# Swapping residues in a nanobody against a TetR/AcrR regulator

The target is a TetR/AcrR family transcriptional regulator from Mycoplasmatota. Its binding site is mostly helical, with adjoining loops, and mixes nonpolar and charged side chains.

Target sequence: MVKQTFLNLSVEKQNKILTAAKEEFARASLKDASVANIIKKAGIPRGSFYQYFNDLEGIFYYLLEEHSKDVKKRLVDNLVKYKGDVTKSFIDLYQYILKKISKEENEAYFKNIFLNMDYKIEKMFLPNLEDNLNEIIQLIDITKLNIESRLQLIYVLEIIESVMMRNLIQVFQRSVSKEKNIEIFIKEMLLINSGIYKKGDN

Starting nanobody: EVQLVESGGGLVQPGGSLRLSCVGSGRDLDDLFPGWYRQAPGQEPEFLARILWSNTLLYADSVKGRFTISRDLAKSTVYLQMDYLKPEDTAVYYCNALDLKRSDEAWGQGTQVTVSS

Numbering is sequential along each chain and follows no antibody scheme. All structures and outcomes here are computational predictions, not measurements.

## Trial 1: L52→W

Q: Binder L52, in CDR2, grazes target Q95 and I186. What happens to binding with L52→W?

A: Predicted binding gets weaker, so leucine stays. No reliable pose emerges; the bulky indole may not fit.

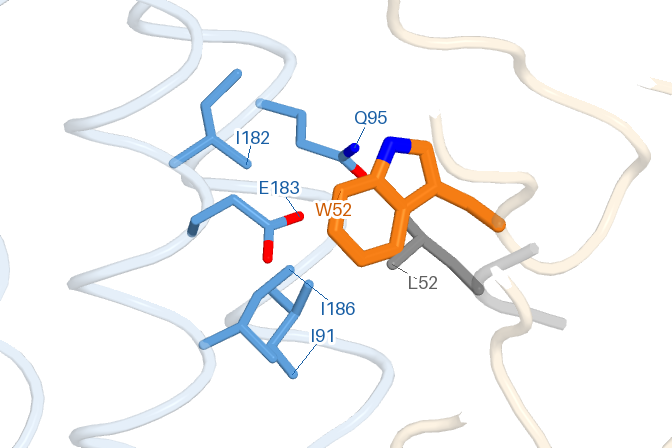
L52→W, with the old side chain gray, the new one orange, and target residues including Q95 and I186 blue. Each close-up shows one of several predicted models, with close polar atoms joined by dashes; the text goes by what most predictions agree on, which may be fewer bonds.

## Trial 2: L58→V/L100→V

Q: Binder L58 (CDR2) rests on target I182, and binder L100 (CDR3) on target L190. Keep, cut or indifferent on L58→V/L100→V?

A: Cut; predicted binding worsens, and the pose is uncertain. Valine may be too short to reach these nonpolar partners, though either swap could be responsible.

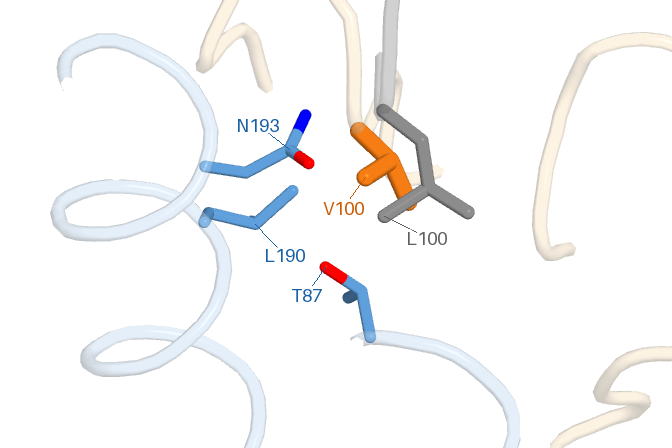
L100→V with target T87, L190 and N193.

## Trial 3: L52→Y

Q: Binder L52 lightly brushes target Q95 and I186. Does L52→Y favour or disfavour binding?

A: It disfavours predicted binding and is dropped. The nanobody again lacks a dependable placement, suggesting little room for a ring.

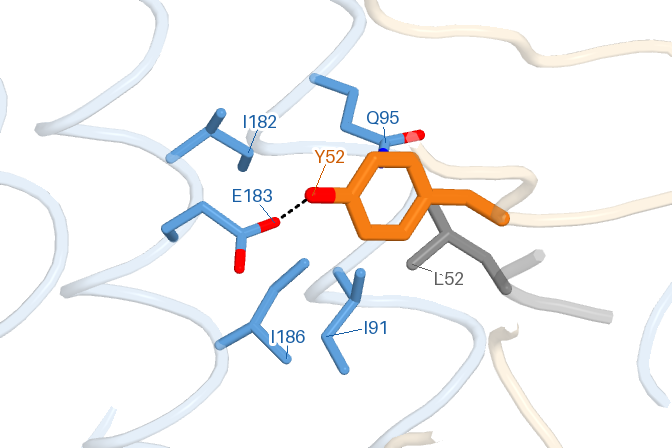
L52→Y with target Q95, I182 and I186.

## Trial 4: W53→F

Q: Binder W53, in CDR2, lies against target Y82, I91 and D92 and hydrogen-bonds to Y82. Does W53→F compromise binding?

A: No, it is a large predicted improvement and is carried forward. F53 gives up that hydrogen bond but keeps the packing, adds target K88 and bonds through its backbone to target Q95.

Elsewhere, binder D31 gains a salt bridge to target K88, binder L52 meets target I182, and binder T56 hydrogen-bonds to Q95. Binder Y37 loses its bond to target E183. The smaller ring probably lets the surrounding loop settle closer.

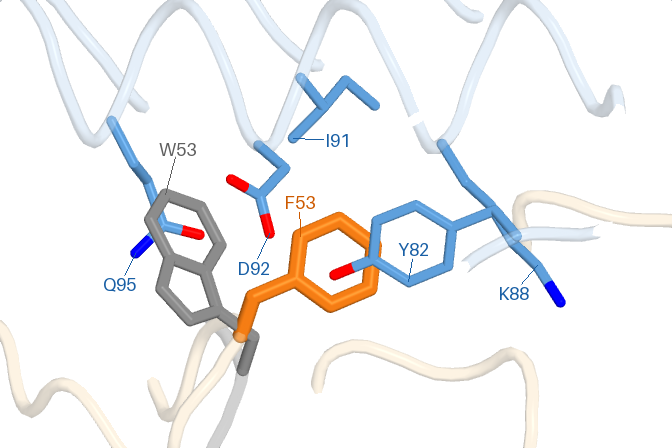
W53→F, with the old binder laid onto the new pose, beside target Y82, K88, I91, D92 and Q95.

## Trial 5: L52→H

Q: Binder L52 now nestles against target Q95, I182 and I186. What does L52→H do to binding?

A: Predicted binding gets much weaker, so leucine remains. There is no trustworthy pose, but a polar ring plausibly suits two isoleucines poorly.

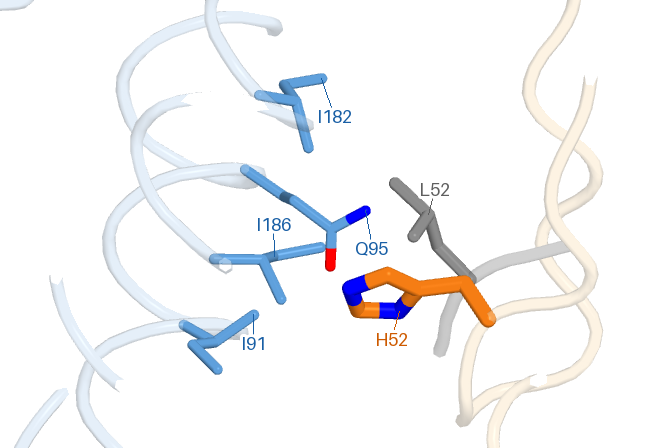
L52→H with target I91, Q95, I182 and I186.

## Trial 6: F53→W/R102→Y

Q: Binder F53 contacts target Y82, K88, I91, D92 and Q95, while binder R102 (CDR3) skims target D201. What is the call on F53→W/R102→Y?

A: Cut; predicted binding worsens sharply. Y102 stays marginal, while W53 loses D92 and Q95. The contacts that binder D31, L52 and T56 gain in trial 4 also vanish. This reversal points toward tryptophan, although tyrosine may contribute.

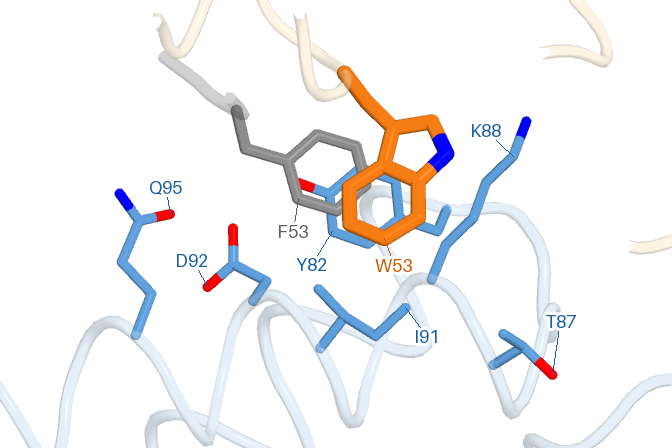
F53→W with target Y82, K88, I91, D92 and Q95.

## Trial 7: L100→M

Q: In the best design so far, binder L100 leans on target I91. Does L100→M favour or disfavour binding?

A: It favours predicted binding and joins F53 in the design. M100 touches target T87, I186, M189 and L190, and its backbone hydrogen-bonds to target N193. The longer, flexible chain likely follows this largely nonpolar surface better than branched leucine. Among other shifts, binder Y37 regains target E183, while binder D31 loses its salt bridge.

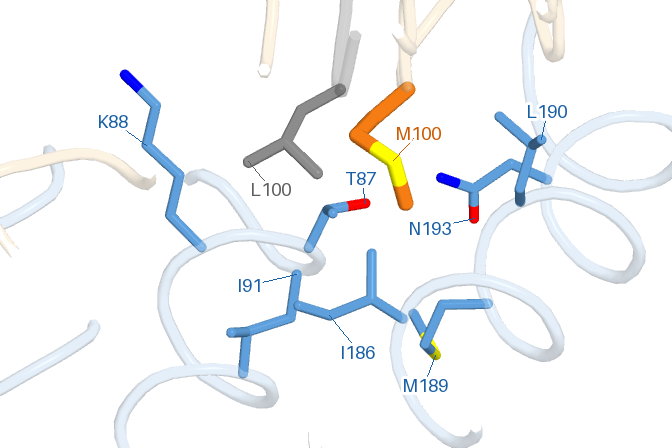
L100→M with target T87, I186, M189, L190 and N193.

## Trial 8: D99→Q

Q: Binder D99, in CDR3, only just reaches target L190. Does D99→Q compromise binding relative to the best design so far?

A: Yes, predicted binding suffers badly, so aspartate stays. No reliable pose is found, and so faint a contact does not explain the loss. Aspartate may help shape the loop.

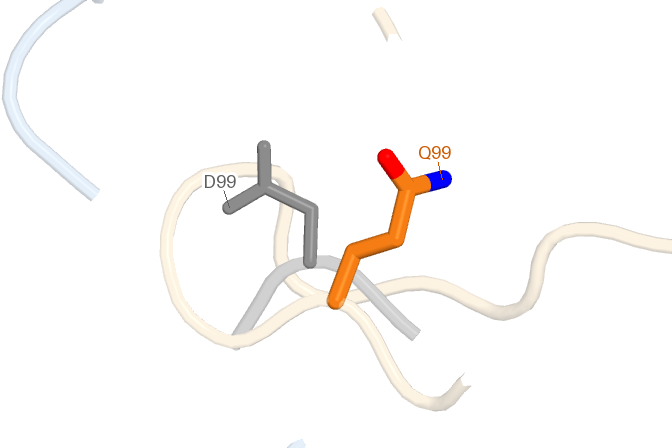
D99→Q, with no target residue close enough to draw.

## Trial 9: K101→E/S103→A

Q: In CDR3, binder K101 forms a salt bridge with target D85 and touches target Y197. Binder S103 meets target N193 and S194 and hydrogen-bonds to the target's L190 backbone. What happens with K101→E/S103→A?

A: Predicted binding improves, and both swaps are carried forward. E101 keeps Y197 and forms a salt bridge with target K144, despite lying near the like-charged D85. A103 retains N193 and S194 without the hydrogen bond. The new charge pairing may outweigh these costs, but neither swap is tested alone.

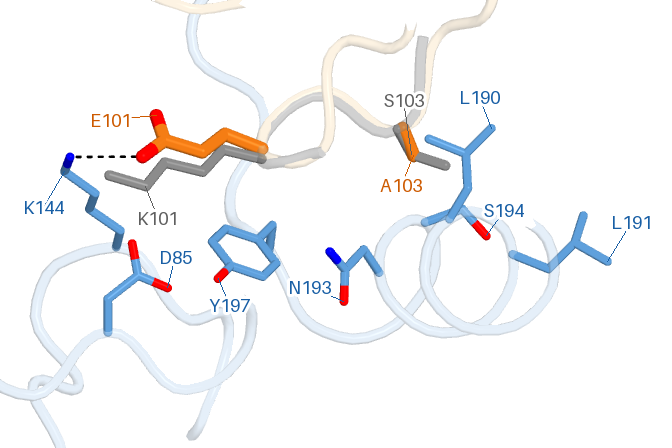
K101→E/S103→A with target D85, K144, N193, S194 and Y197.

## Trial 10: A103→P

Q: Binder A103 sits against target N193 and S194. Keep, cut or indifferent on A103→P?

A: Cut; predicted binding worsens greatly. P103 holds only S194, binder L98 loses target K187, and binder M100 loses target I186 and M189. Proline's constrained backbone probably distorts CDR3, outweighing contacts gained in the other loops.

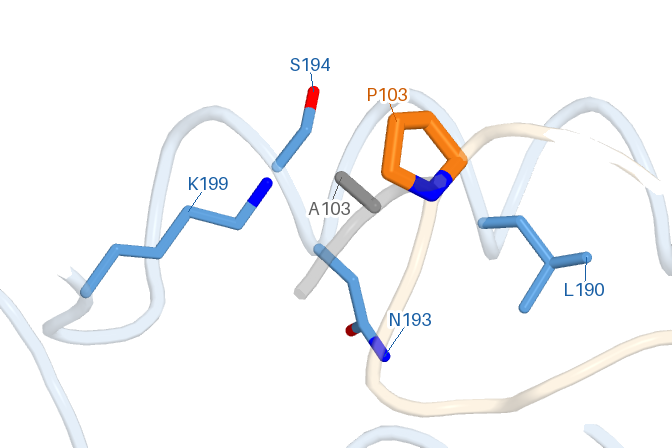
A103→P with target L190, N193 and S194.

## Trial 11: Y59→R/D99→F

Q: Binder Y59 (CDR2) grazes target E179, as binder D99 does target L190. Does Y59→R/D99→F favour or disfavour binding?

A: It strongly disfavours predicted binding and is discarded. Both new residues remain peripheral, yet binder K64 loses its salt bridge to E179, and binder M100 leaves target I186 and M189. The harm seems indirect and cannot be assigned to one swap.

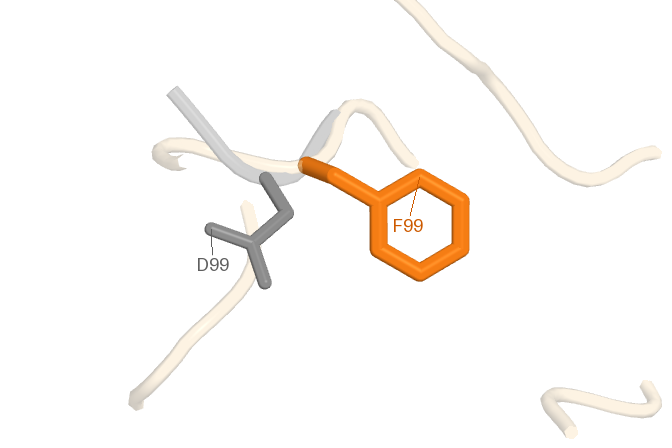
D99→F, with no target residue near enough to show.

## Trial 12: S54→L/E101→F

Q: Binder S54 (CDR2) brushes target Y82, while binder E101 pairs with target K144 and touches target Y197. Does S54→L/E101→F compromise binding?

A: Yes, the predicted loss is large, and neither swap stays. L54 lies against target K81 and Y82. F101 still touches K144 and Y197 but cannot form a salt bridge, and binder M100 loses target I186. The missing charge is a plausible cause, though leucine may share the blame.

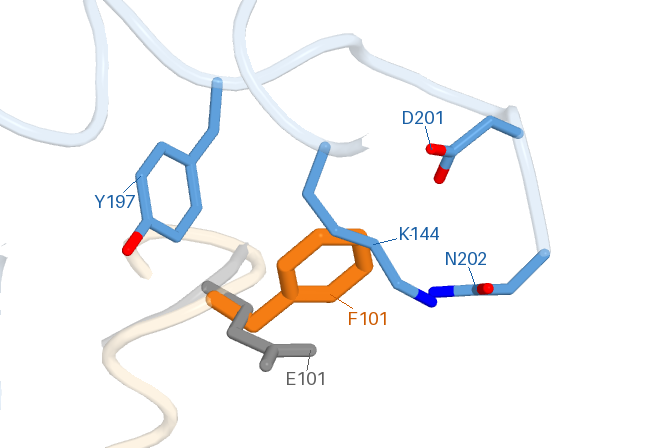
E101→F with target K144, Y197, D201 and N202.

## Trial 13: M100→T

Q: Binder M100 spans target T87, I186, M189 and L190. What happens if we go with M100→T?

A: Predicted binding gets much weaker, so methionine stays. T100 keeps T87, L190 and the backbone bond to target N193, but misses I186 and M189. Binder E101 also loses target Y197. Threonine appears too short and polar for this patch.

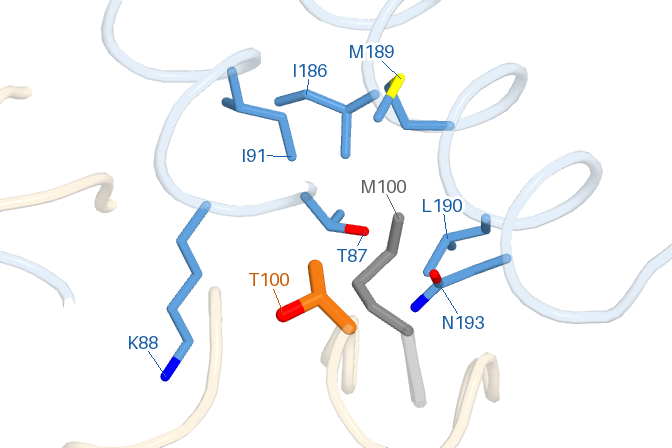
M100→T with target T87, I186, M189, L190 and N193.

## Trial 14: L52→I

Q: Binder L52 now rests on target I186. Keep, cut or indifferent on L52→I?

A: Indifferent; predicted binding is roughly flat, and the design retains leucine. I52 makes the same contact, presumably because it matches leucine in size and nonpolar character, unlike the rings tried here.

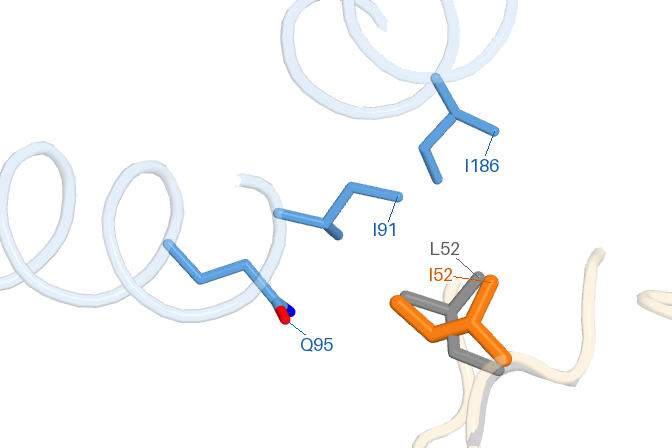
L52→I with target I91, Q95 and I186.

## Trial 15: L98→W

Q: Binder L98, in CDR3, lies against target K187. Does L98→W favour or disfavour binding?

A: It heavily disfavours predicted binding and is dropped. With no dependable pose, crowding of the target helix by the indole is only an inference.

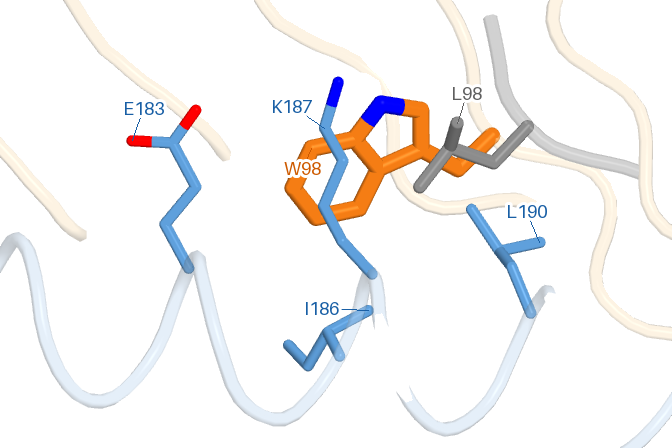
L98→W with target E183, I186, K187 and L190.

## Trial 16: L98→E

Q: Binder L98 still touches the positively charged target K187. Does L98→E compromise binding?

A: Yes, predicted binding falls steeply, so leucine stays. The pose is unresolved. Glutamate could in principle pair with lysine, but burying a charge near target I186 and L190 may cost more than it returns.

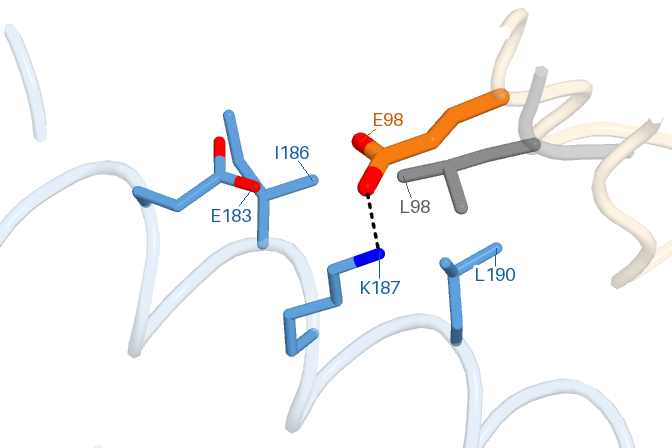
L98→E with target E183, I186, K187 and L190.

## Trial 17: R50→S/L58→Y

Q: Binder R50 (CDR2) forms a salt bridge with target E183, close to the like-charged target K187. Binder L58 rests on target I182. What happens with R50→S/L58→Y?

A: Predicted binding gets much weaker, and the pair is rejected. S50 makes no lasting target contact, while Y58 keeps I182 and adds target E179. Losing the salt bridge is a likely cause, though the swaps are not separated.

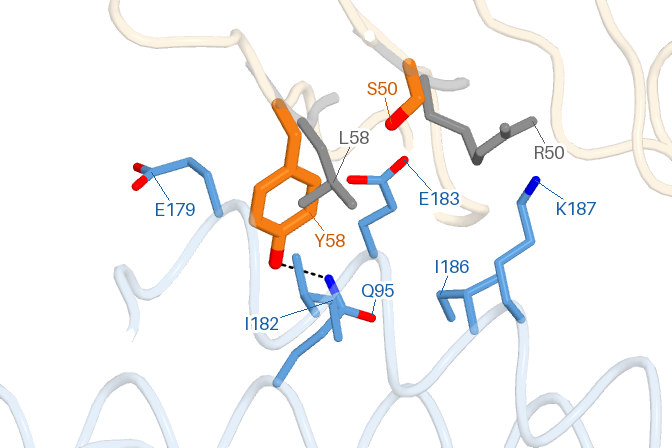
R50→S/L58→Y with target E179, I182, E183 and K187.

## What this target wants from a binder

The best design overall carries W53→F/L100→M/K101→E/S103→A. It is predicted to bind far better than the start, with a confidently modelled interface.

Final nanobody: EVQLVESGGGLVQPGGSLRLSCVGSGRDLDDLFPGWYRQAPGQEPEFLARILFSNTLLYADSVKGRFTISRDLAKSTVYLQMDYLKPEDTAVYYCNALDMERADEAWGQGTQVTVSS

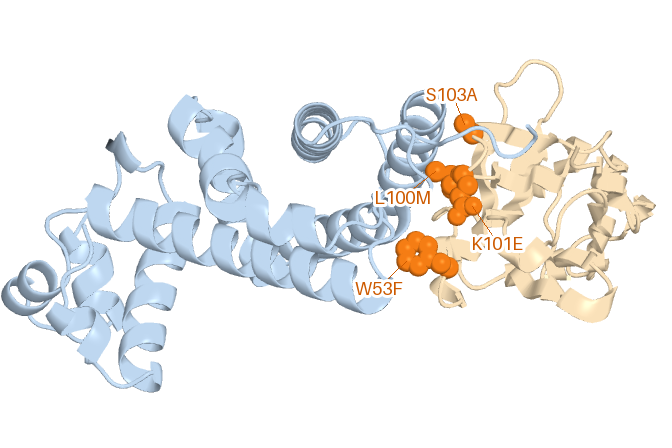
The final complex, with the target pale blue, the binder pale orange and side chains that differ from the start as orange spheres.

The predictions favour nonpolar side chains of well-matched size. Binder position 53 prefers phenylalanine to tryptophan against target Y82, K88, I91 and D92. Position 100 prefers methionine, which reaches target I186, M189 and L190. Leucine or isoleucine suits binder position 52, and leucine is worth retaining at 58 and 98.

Around this core, the favoured design pairs charges: binder R50 with target E183, binder K64 with target E179, binder E101 with target K144, and binder E105 with target K187. Binder Y37 hydrogen-bonds to E183 and K187, and the small binder A103 fits against target N193 and S194.

On the binder, the predictions argue against rings at 52, tryptophan or glutamate at 98, short side chains at 100 and proline at 103. They also suggest caution in removing the charges at 50 and 101, or in replacing D99, however little of the target it touches.